The target is a group 2 family glycosyltransferase from Lacticaseibacillus, possibly a single domain of it.

Target sequence: MAETPLITVVVPTYNLGHYFDDSLASIQAQTYANYEVYLIDDASTDGTAKRVDAAASDERYHVIHFDTHRGVSVARNYGLDRAKGEFVTFVDGDDQLEPDFLSTIADGIAQGPADVITVGYNWGRWFESARAHGNGWQRVSKRAMFDAVRARGDAIGGYVWNKAFRVALLRENKIRYDESLALAEDLLFTTEAVVASDNFWFNPAVMYQKINRPGSTIHSATGEMRRTEQQVRRHMDELGRGL

Starting nanobody, numbered sequentially rather than by an antibody scheme: EVQLLESGGGLVQAGDSLRLSCAASGRTSSIVEMGWFRQAPGKEREFVAAIYRTSGVTYYADSVKGRFTISRDNAKNTVYLQMNSLKPEDTAIYYCAAIAEDDAEIFDENNPKIYWGQGTQVTVSS

The two are predicted to dock like this:
Amino acid sequence: MAETPLITVVVPTYNLGHYFDDSLASIQAQTYANYEVYLIDDASTDGTAKRVDAAASDERYHVIHFDTHRGVSVARNYGLDRAKGEFVTFVDGDDQLEPDFLSTIADGIAQGPADVITVGYNWGRWFESARAHGNGWQRVSKRAMFDAVRARGDAIGGYVWNKAFRVALLRENKIRYDESLALAEDLLFTTEAVVASDNFWFNPAVMYQKINRPGSTIHSATGEMRRTEQQVRRHMDELGRGL
Amino acid sequence: EVQLLESGGGLVQAGDSLRLSCAASGRTSSIVEMGWFRQAPGKEREFVAAIYRTSGVTYYADSVKGRFTISRDNAKNTVYLQMNSLKPEDTAIYYCAAIAEDDAEIFDENNPKIYWGQGTQVTVSS
């Protein structure tokens, strides 16, 4: 158990079309074997539900279909509540993983005491390269981690999908996604996890490929969503006081 | 608006070192990442190196990894490119670039605001 910890992968899905096929294939192609997956279909209407069902032949994969569309935070919390792994990661069902994504997380867990593991990502922003090879683990201080999570667009960033979180830490501190948030739910979740944690490891190696789709949530953000993010960022500053 | 000013270019011999600087001015607090690109005659501009402002994470093109080092001085809003073991193939105009967040409420990670310097010539003779 200590050398090959179980990792829980929570994958929310909603109307992802063929993007889900590539995402699933990248999860199935992982070089690390000791994982479980929660594939959570949030009442898709475009054939995604049938694509999710195709994964059920592997006993590591748990397929769940919601009766109604409940939102990404509800889906993520559903998987989190059922996570049996030592660590949990939240992978978006339209993104792609490098083959060593989970093995790199496991290697990070092995560096020493660990609460949050972060890996590098590519979002297609043109300074980043899929071939960038930042190597080696570095321990990150709590202050530096908080600052990097707060900084928009940073290599660490406030994203959940390039991180793995120790499940016991999340449960001991009652950290869950706020299901009432229309935007920045991941930023708040990550910030709460960082404030509650002491042991952070970061490897800048690119292990996560963020896929940009037409019609994604960011393209349709409303004024209310923008005000919500501002409120979350003010709350983050309160949580970070005294760090 | 962010303005970028490169300096430090010149003519050197193969095997020499050279240090480029890029000073940012204007709305520098909005800068997320700075980096260097280069363009040799008749070729497309290519990525060289980049550094994140907050975390200090660096990325390098394969062709320069191990020879070039990017660093920053956030107090001076300046990035540096230390170029060691220079080769004639490194001859190019070197451009500083910065990615900055729009001061809108939501940073658009698919369409960041990008600023470019005027470039500085580096010539490496054999």
């Amino acid at each position: 158990m200590a050398e090959t910890p179980l990792i829980t992968v929570v994958v929310p899905t909603y109307n992802l079309g063929h993007y889900f096929d590539d995402s699933l294939a990248s999860i199935q192609a992982q070089t690390y074997a000791n994982y479980e997956v929660y594939l959570i279909d949030d009442a898709s209407t475009d054939g995604t539900a049938k694509r999710v069902d195709a994964a059920a032949s592997d006993e590591r994969y748990h397929v769940i279909h919601f009766d109604t569309h409940r939102g990404v935070s509800v889906a993520r919390n559903y998987g989190l509540d059922r996570a049996k792994g030592e660590f949990v990661t939240f992978v978006d069902g339209d993104d792609q993983l490098e083959p060593d994504f989970l093995s790199t997380i496991a290697d990070g867990i092995a560096q020493g005491p660990a609460d949050v593991i972060t890996v590098g990502y590519n979002w297609g922003r043109w300074f980043e390269s899929a071939r960038a090879h930042g190597n080696g683990w570095q321990r990150v201080s709590k202050r530096a981690m908080f600052d990097a999570v707060r900084a928009r667009g940073d290599a660490i960033g406030g994203y959940v999908w390039n991180k793995a979180f120790r499940v016991a830490l999340l449960r001991e501190n009652k950290i869950r996604y706020d299901e009432s948030l229309a935007l920045a739910e991941d930023l708040l979740f990550t910030t709460e996890a960082v404030v509650a944690s002491d042991n952070f490891w970061f490897n800048p190696a690119v292990m996560y490929q963020k896929i940009n789709r037409p019609g994604s949530t960011i393209h349709s953000a409303t004024g209310e969503m923008r005000r919500t993010e501002q409120q979350v960022r003010r709350h983050m500053d309160e949580l970070g006081r005294g760090l | 608006e962010v303005q970028l000013l490169e300096s430090g270019g010149g003519l050197v011999q193969a095997g020499d070192s050279l240090r480029l600087s890029c000073a940012a001015s204007g709305r520098t607090s909005s800068i997320v990442e700075m980096g260097w690109f280069r363009q040799a005659p008749g070729k497309e501009r290519e990525f060289v190196a980049a550094i994140y402002r907050t975390s200090g994470v660096t990325y390098y093109a394969d062709s320069v990894k191990g020879r070039f080092t990017i660093s920053r001085d956030n107090a001076k809003n300046t990035v540096y490119l230390q170029m060691n073991s220079l080769k004639p193939e490194d001859t190019a105009i070197y451009y500083c670039a910065a990615i900055a967040e729009d001061d809108a409420e939501i940073f658009d990670e698919n369409n960041p605001k990008i600023y470019w310097g005027q470039g500085t010539q580096v010539t490496v003779s054999s």

All structures and binding effects described here are model predictions, not experimental findings.

## Step 1: E109G

E109, in the binder's CDR3, lay against target W123, formed a salt bridge with R125 and hydrogen-bonded to Y159. With E109G, the design was far less likely to bind, by the model, and the starting design was kept. The variant could not be placed reliably on the target. Glycine offers neither charge nor a side chain for packing, and it may also have loosened the loop.

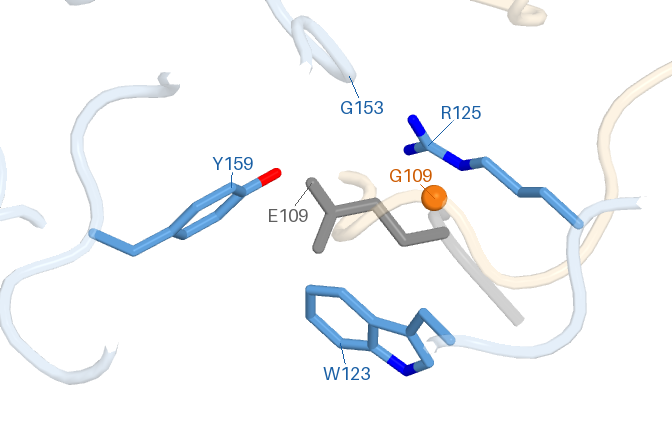
E109G near target W123, R125 and Y159, with the old side chain gray, the new one orange and target residues blue. These views use one predicted model apiece and draw its polar contacts as dashes; the text goes by what most predictions agree on, which may be fewer bonds.

## Step 2: Y52G

In CDR2, Y52 rested on target D154 and A155. The model rated Y52G less likely to bind, and it was dropped. G52 made no lasting contact, while binder F47 lost target F127 and binder V57 lost A155. The ring probably supported neighboring contacts as well as its own.

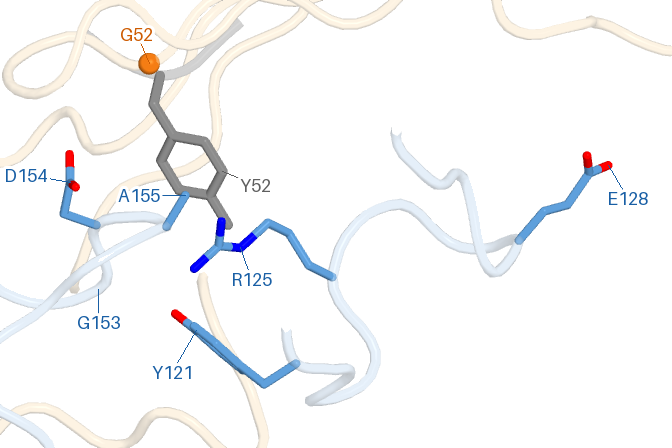
Y52G beside target G153, D154 and A155.

## Step 3: Y52F/S55N

This step changed Y52 together with S55, a CDR2 residue that hydrogen-bonded to target D154 through both backbone and side chain. Binding became far less likely in the model, so neither edit was kept. No dependable pose emerged. Losing the tyrosine hydroxyl or fitting a larger amide beside D154 could each have been responsible.

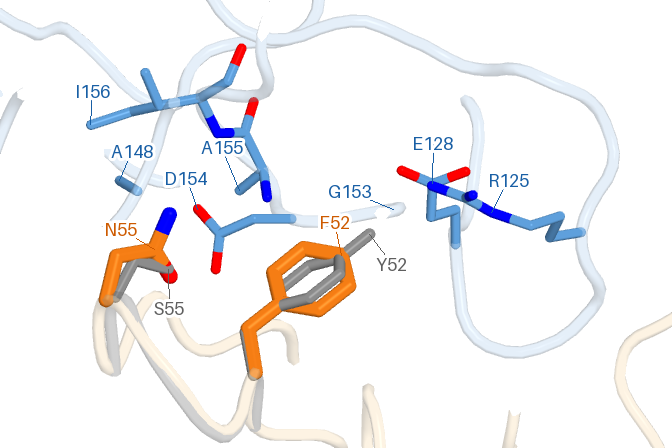
Y52F/S55N near target D154 and A155, overlaid on the earlier pose.

## Step 4: T54V

T54 in CDR2 sat against target D147 and A151. T54V was more likely to bind, by the model, and became the best design so far. Valine touched the same residues, although binder I106 lost contact with target I218. The edit replaces a hydroxyl with a methyl at nearly constant size, which probably suited a position that packed without hydrogen-bonding to the target.

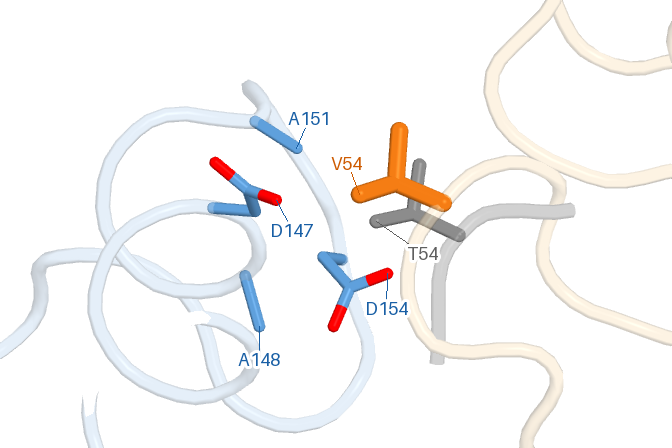
T54V next to target D147 and A151.

## Step 5: A98V/F107G

Both edits fell in CDR3, where A98 grazed target W126 and F107 lay against R125, R152 and G153. The model judged the pair less likely to bind, leaving the T54V design in place. V98 had no stable contact, and G107 only brushed R152. Binder F47, A97 and N110 also lost packing on target F127, W126 and N212, respectively. Removing the ring is a plausible cause, but valine may have contributed.

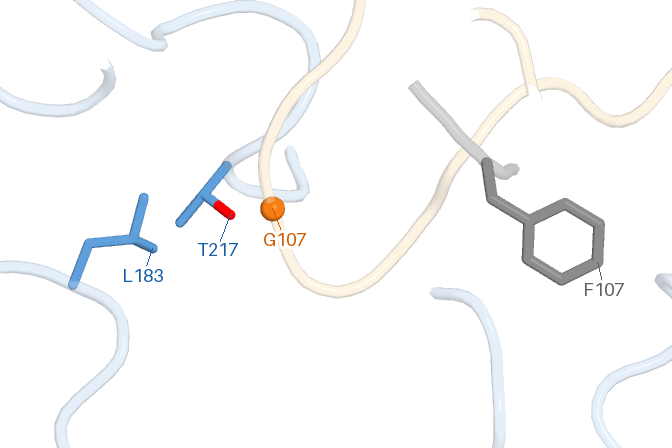
F107G with target L183 and T217, the old binder overlaid on the new pose.

## Step 6: I106F

I106 in CDR3 leaned on target R226. After I106F, the design was about as likely to bind as before, by the model, and the edit was not adopted. Phenylalanine kept R226 and also reached target I218. The site apparently had room for either hydrophobic side chain, with no clear reward for the added contact.

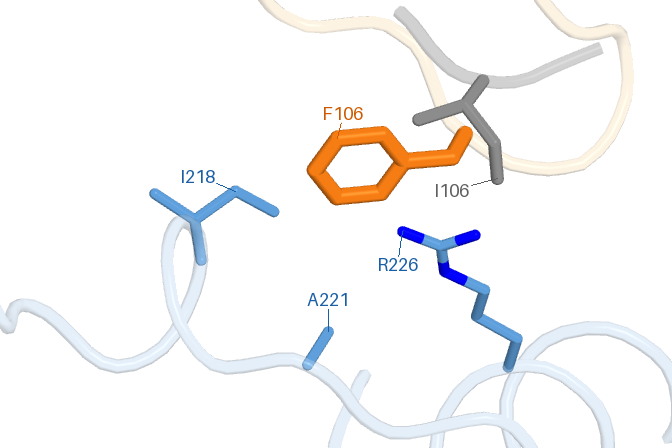
I106F near target I218 and R226.

## Step 7: S55G

S55, still hydrogen-bonded to target D154, was now changed alone. S55G left the design far less likely to bind in the model and was discarded. Glycine scarcely reached D154, and the binder shifted on the target. Even the backbone hydrogen bond disappeared, suggesting that the serine hydroxyl had helped hold this turn against the carboxylate.

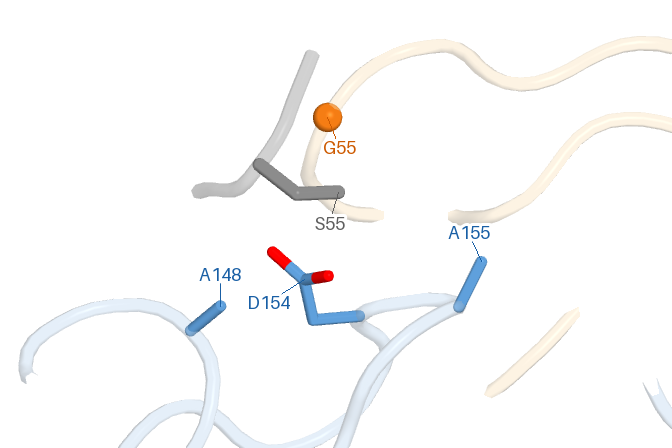
S55G beside target D154 and A155.

## Step 8: S55K/Y59Q

These CDR2 edits replaced the serine bonded to target D154 and a tyrosine resting on target P204. By the model, the variant was far less likely to bind, and serine and tyrosine stayed. Its pose was too uncertain to assign contacts. Lysine complements aspartate in charge but may have been too long for serine's place, while glutamine gave up an aromatic surface. Their effects could not be separated.

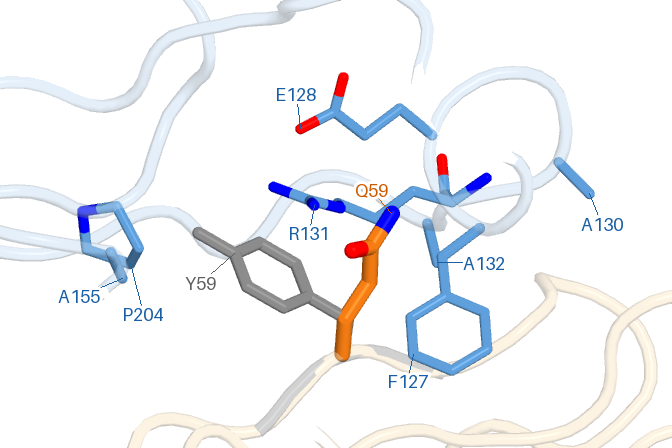
Y59Q near target F127, A132 and P204, overlaid on the earlier pose.

## Step 9: E33S/N110L

E33 in CDR1 lay against target F127, while N110 in CDR3 hydrogen-bonded to target W123 and touched N212. Together, the edits made binding more likely, by the model, and joined T54V in the best design so far. S33 lightly touched target W126, L110 packed against W123, and binder Y59 gained a hydrogen bond to the backbone of target P204. Removing a charge beside aromatic rings may have helped, as may placing leucine against tryptophan, but neither edit was tested alone.

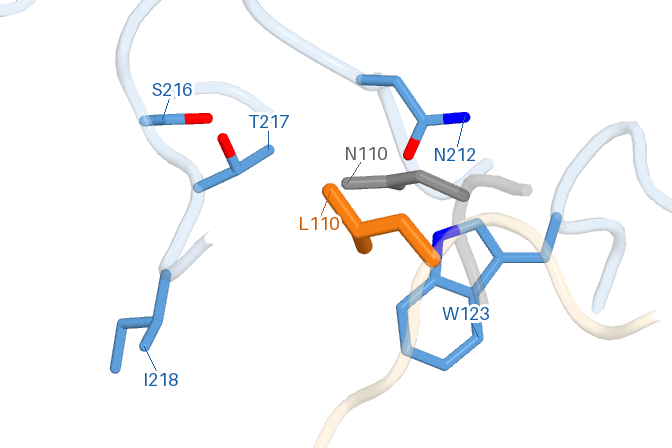
N110L near target W123 and N212.

## Step 10: Y59F

Y59 now contacted target A132 and P204 and hydrogen-bonded to the P204 backbone. Y59F, which removes only the hydroxyl, was less likely to bind, by the model, and was set aside. The ring merely skimmed target R131 and H133, and binder D62 lost a hydrogen bond to H133. The hydroxyl had probably fixed the ring in its packing position.

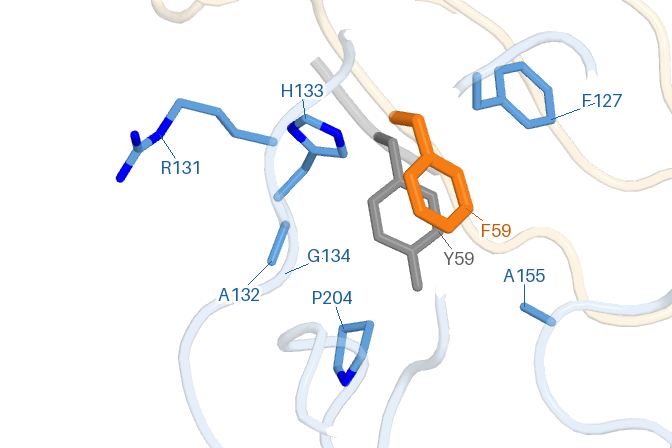
Y59F among target R131, A132, H133 and P204.

## Step 11: D108L

D108 in CDR3 had no consistent contact with the target. The model found D108L more likely to bind, and the edit was carried forward with the earlier ones. Leucine settled against target W123 and G153. Binder I114 gained packing on target W126, while binder L110 lost its packing on W123. A charge with no target partner had given way to a side chain able to cover a tryptophan, which likely explains the gain.

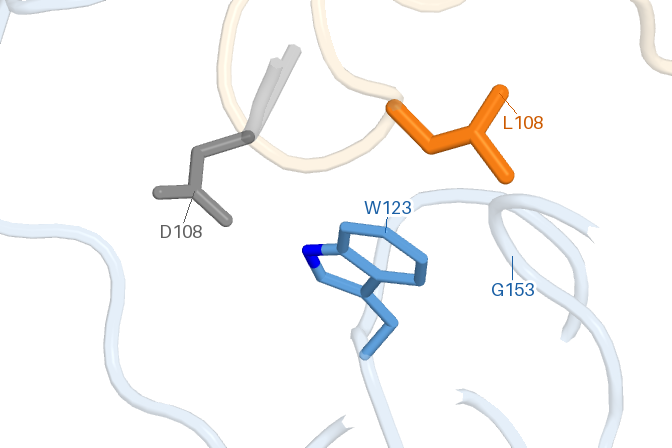
D108L beside target W123 and G153, the old binder overlaid on the new pose.

## Step 12: S33G/G35N

In CDR1, S33 by now packed against and hydrogen-bonded to target W126, which binder G35 just touched. This pair was less likely to bind according to the model and was not retained. Neither new residue held a contact. Binder F37 and A97 lost W126, and Y59 lost target F127, although binder L108 reached target R152 and E109 bonded to Y159. The seat for W126 was probably disturbed by the missing serine, the bulkier asparagine or both.

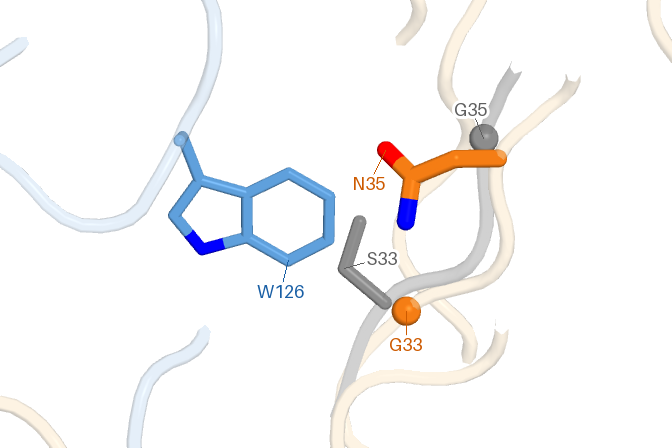
S33G/G35N around target W126.

## Step 13: V57R

V57 in CDR2 nestled against target A155 and F202. With V57R, modelled binding became far less likely, so valine remained. The model found no convincing placement for the variant. A long, charged side chain was probably a poor match for this compact nonpolar patch.

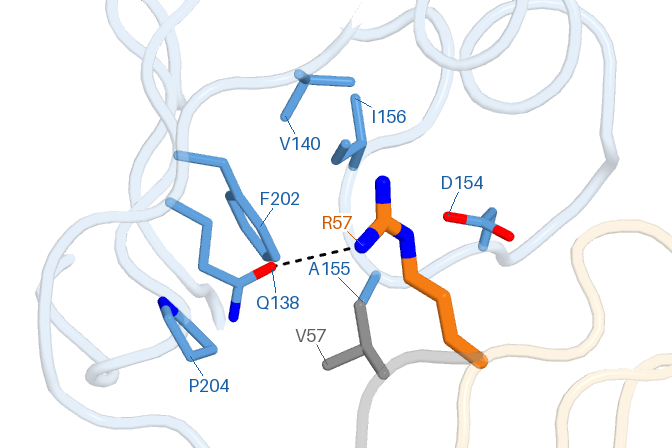
V57R near target A155, F202 and P204.

## Step 14: I99L/A104I

In CDR3, I99 touched target W126, and the backbone of A104 hydrogen-bonded to target R226. The pair left the design neither clearly more nor less likely to bind, by the model, and was not taken up. L99 kept W126, but I104 had no lasting contact. Binder I106 and L108 picked up target H219 and L183, respectively, so new packing may have offset the lost hydrogen bond.

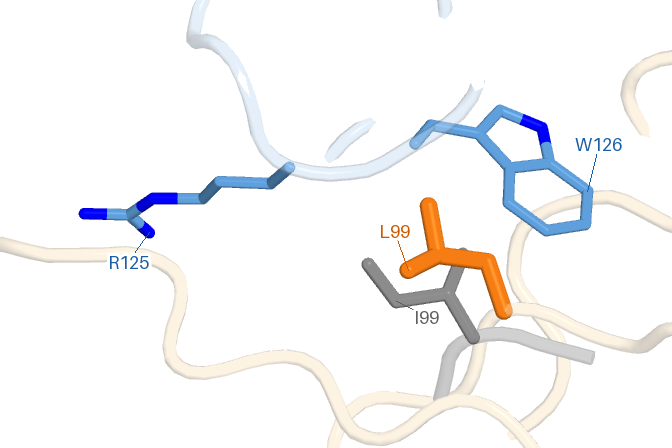
I99L beside target R125 and W126.

## Step 15: Y59V

Y59 lay against target F127, A132 and P204, still bonded to the P204 backbone. Y59V was far less likely to bind, by the model, and was rejected. Valine touched only target H133. Binder S33 and A97 lost packing on target W126, though F107 reached target A221. The drop exceeded that for Y59F, suggesting that the ring mattered as well as the hydroxyl.

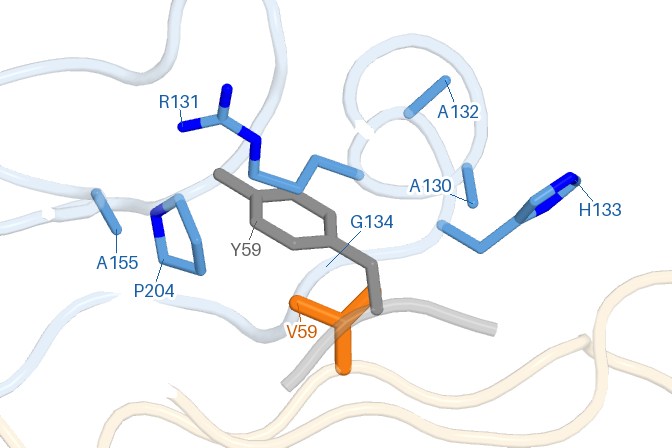
Y59V near target A132, H133 and P204.

## The final design and the target's preferences

The best design overall came from step 11 and carried E33S/T54V/D108L/N110L. By the model, it was far more likely to bind than the start, and its interface was predicted with confidence.

Final sequence: EVQLLESGGGLVQAGDSLRLSCAASGRTSSIVSMGWFRQAPGKEREFVAAIYRVSGVTYYADSVKGRFTISRDNAKNTVYLQMNSLKPEDTAIYYCAAIAEDDAEIFLELNPKIYWGQGTQVTVSS

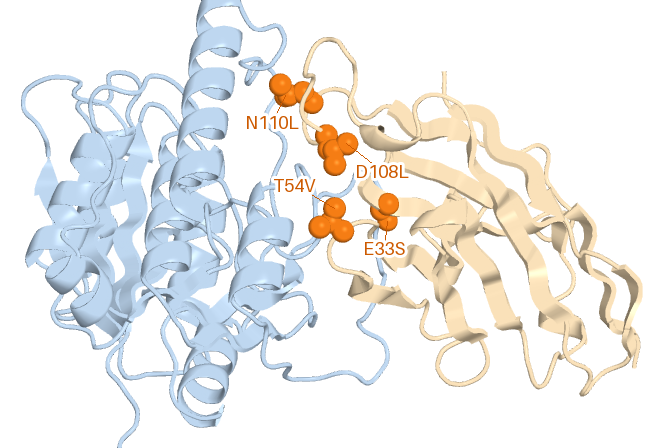
The final complex, with the target pale blue, the binder pale orange and side chains that differ from the start as orange spheres.

The predictions favored a largely nonpolar seat for target W126 and F127, built from binder F37, F47, A50, A97, I99 and I114, with S33 bonding to W126. In CDR2, they favored tyrosine at 52, valine at 54, serine at 55 facing target D154, and a compact hydrophobe at 57 against target A155 and F202. Position 59 did best with tyrosine's ring and hydroxyl together.

In CDR3, the predictions favored leucine at 108 against target W123 and glutamate over glycine at 109. In the final pose, E109 packed on W123, the backbones of E109 and L110 bonded to target R125, and binder E101 formed a salt bridge with target R152. Position 106 accepted isoleucine or phenylalanine.

The model disfavored trimming contacting side chains to glycine, putting arginine at 57 and replacing Y59. Every variant that altered S55 was far less likely to bind in the model, whereas every predicted gain replaced polar or charged side chains with smaller or less polar ones while leaving S55 and Y59 intact.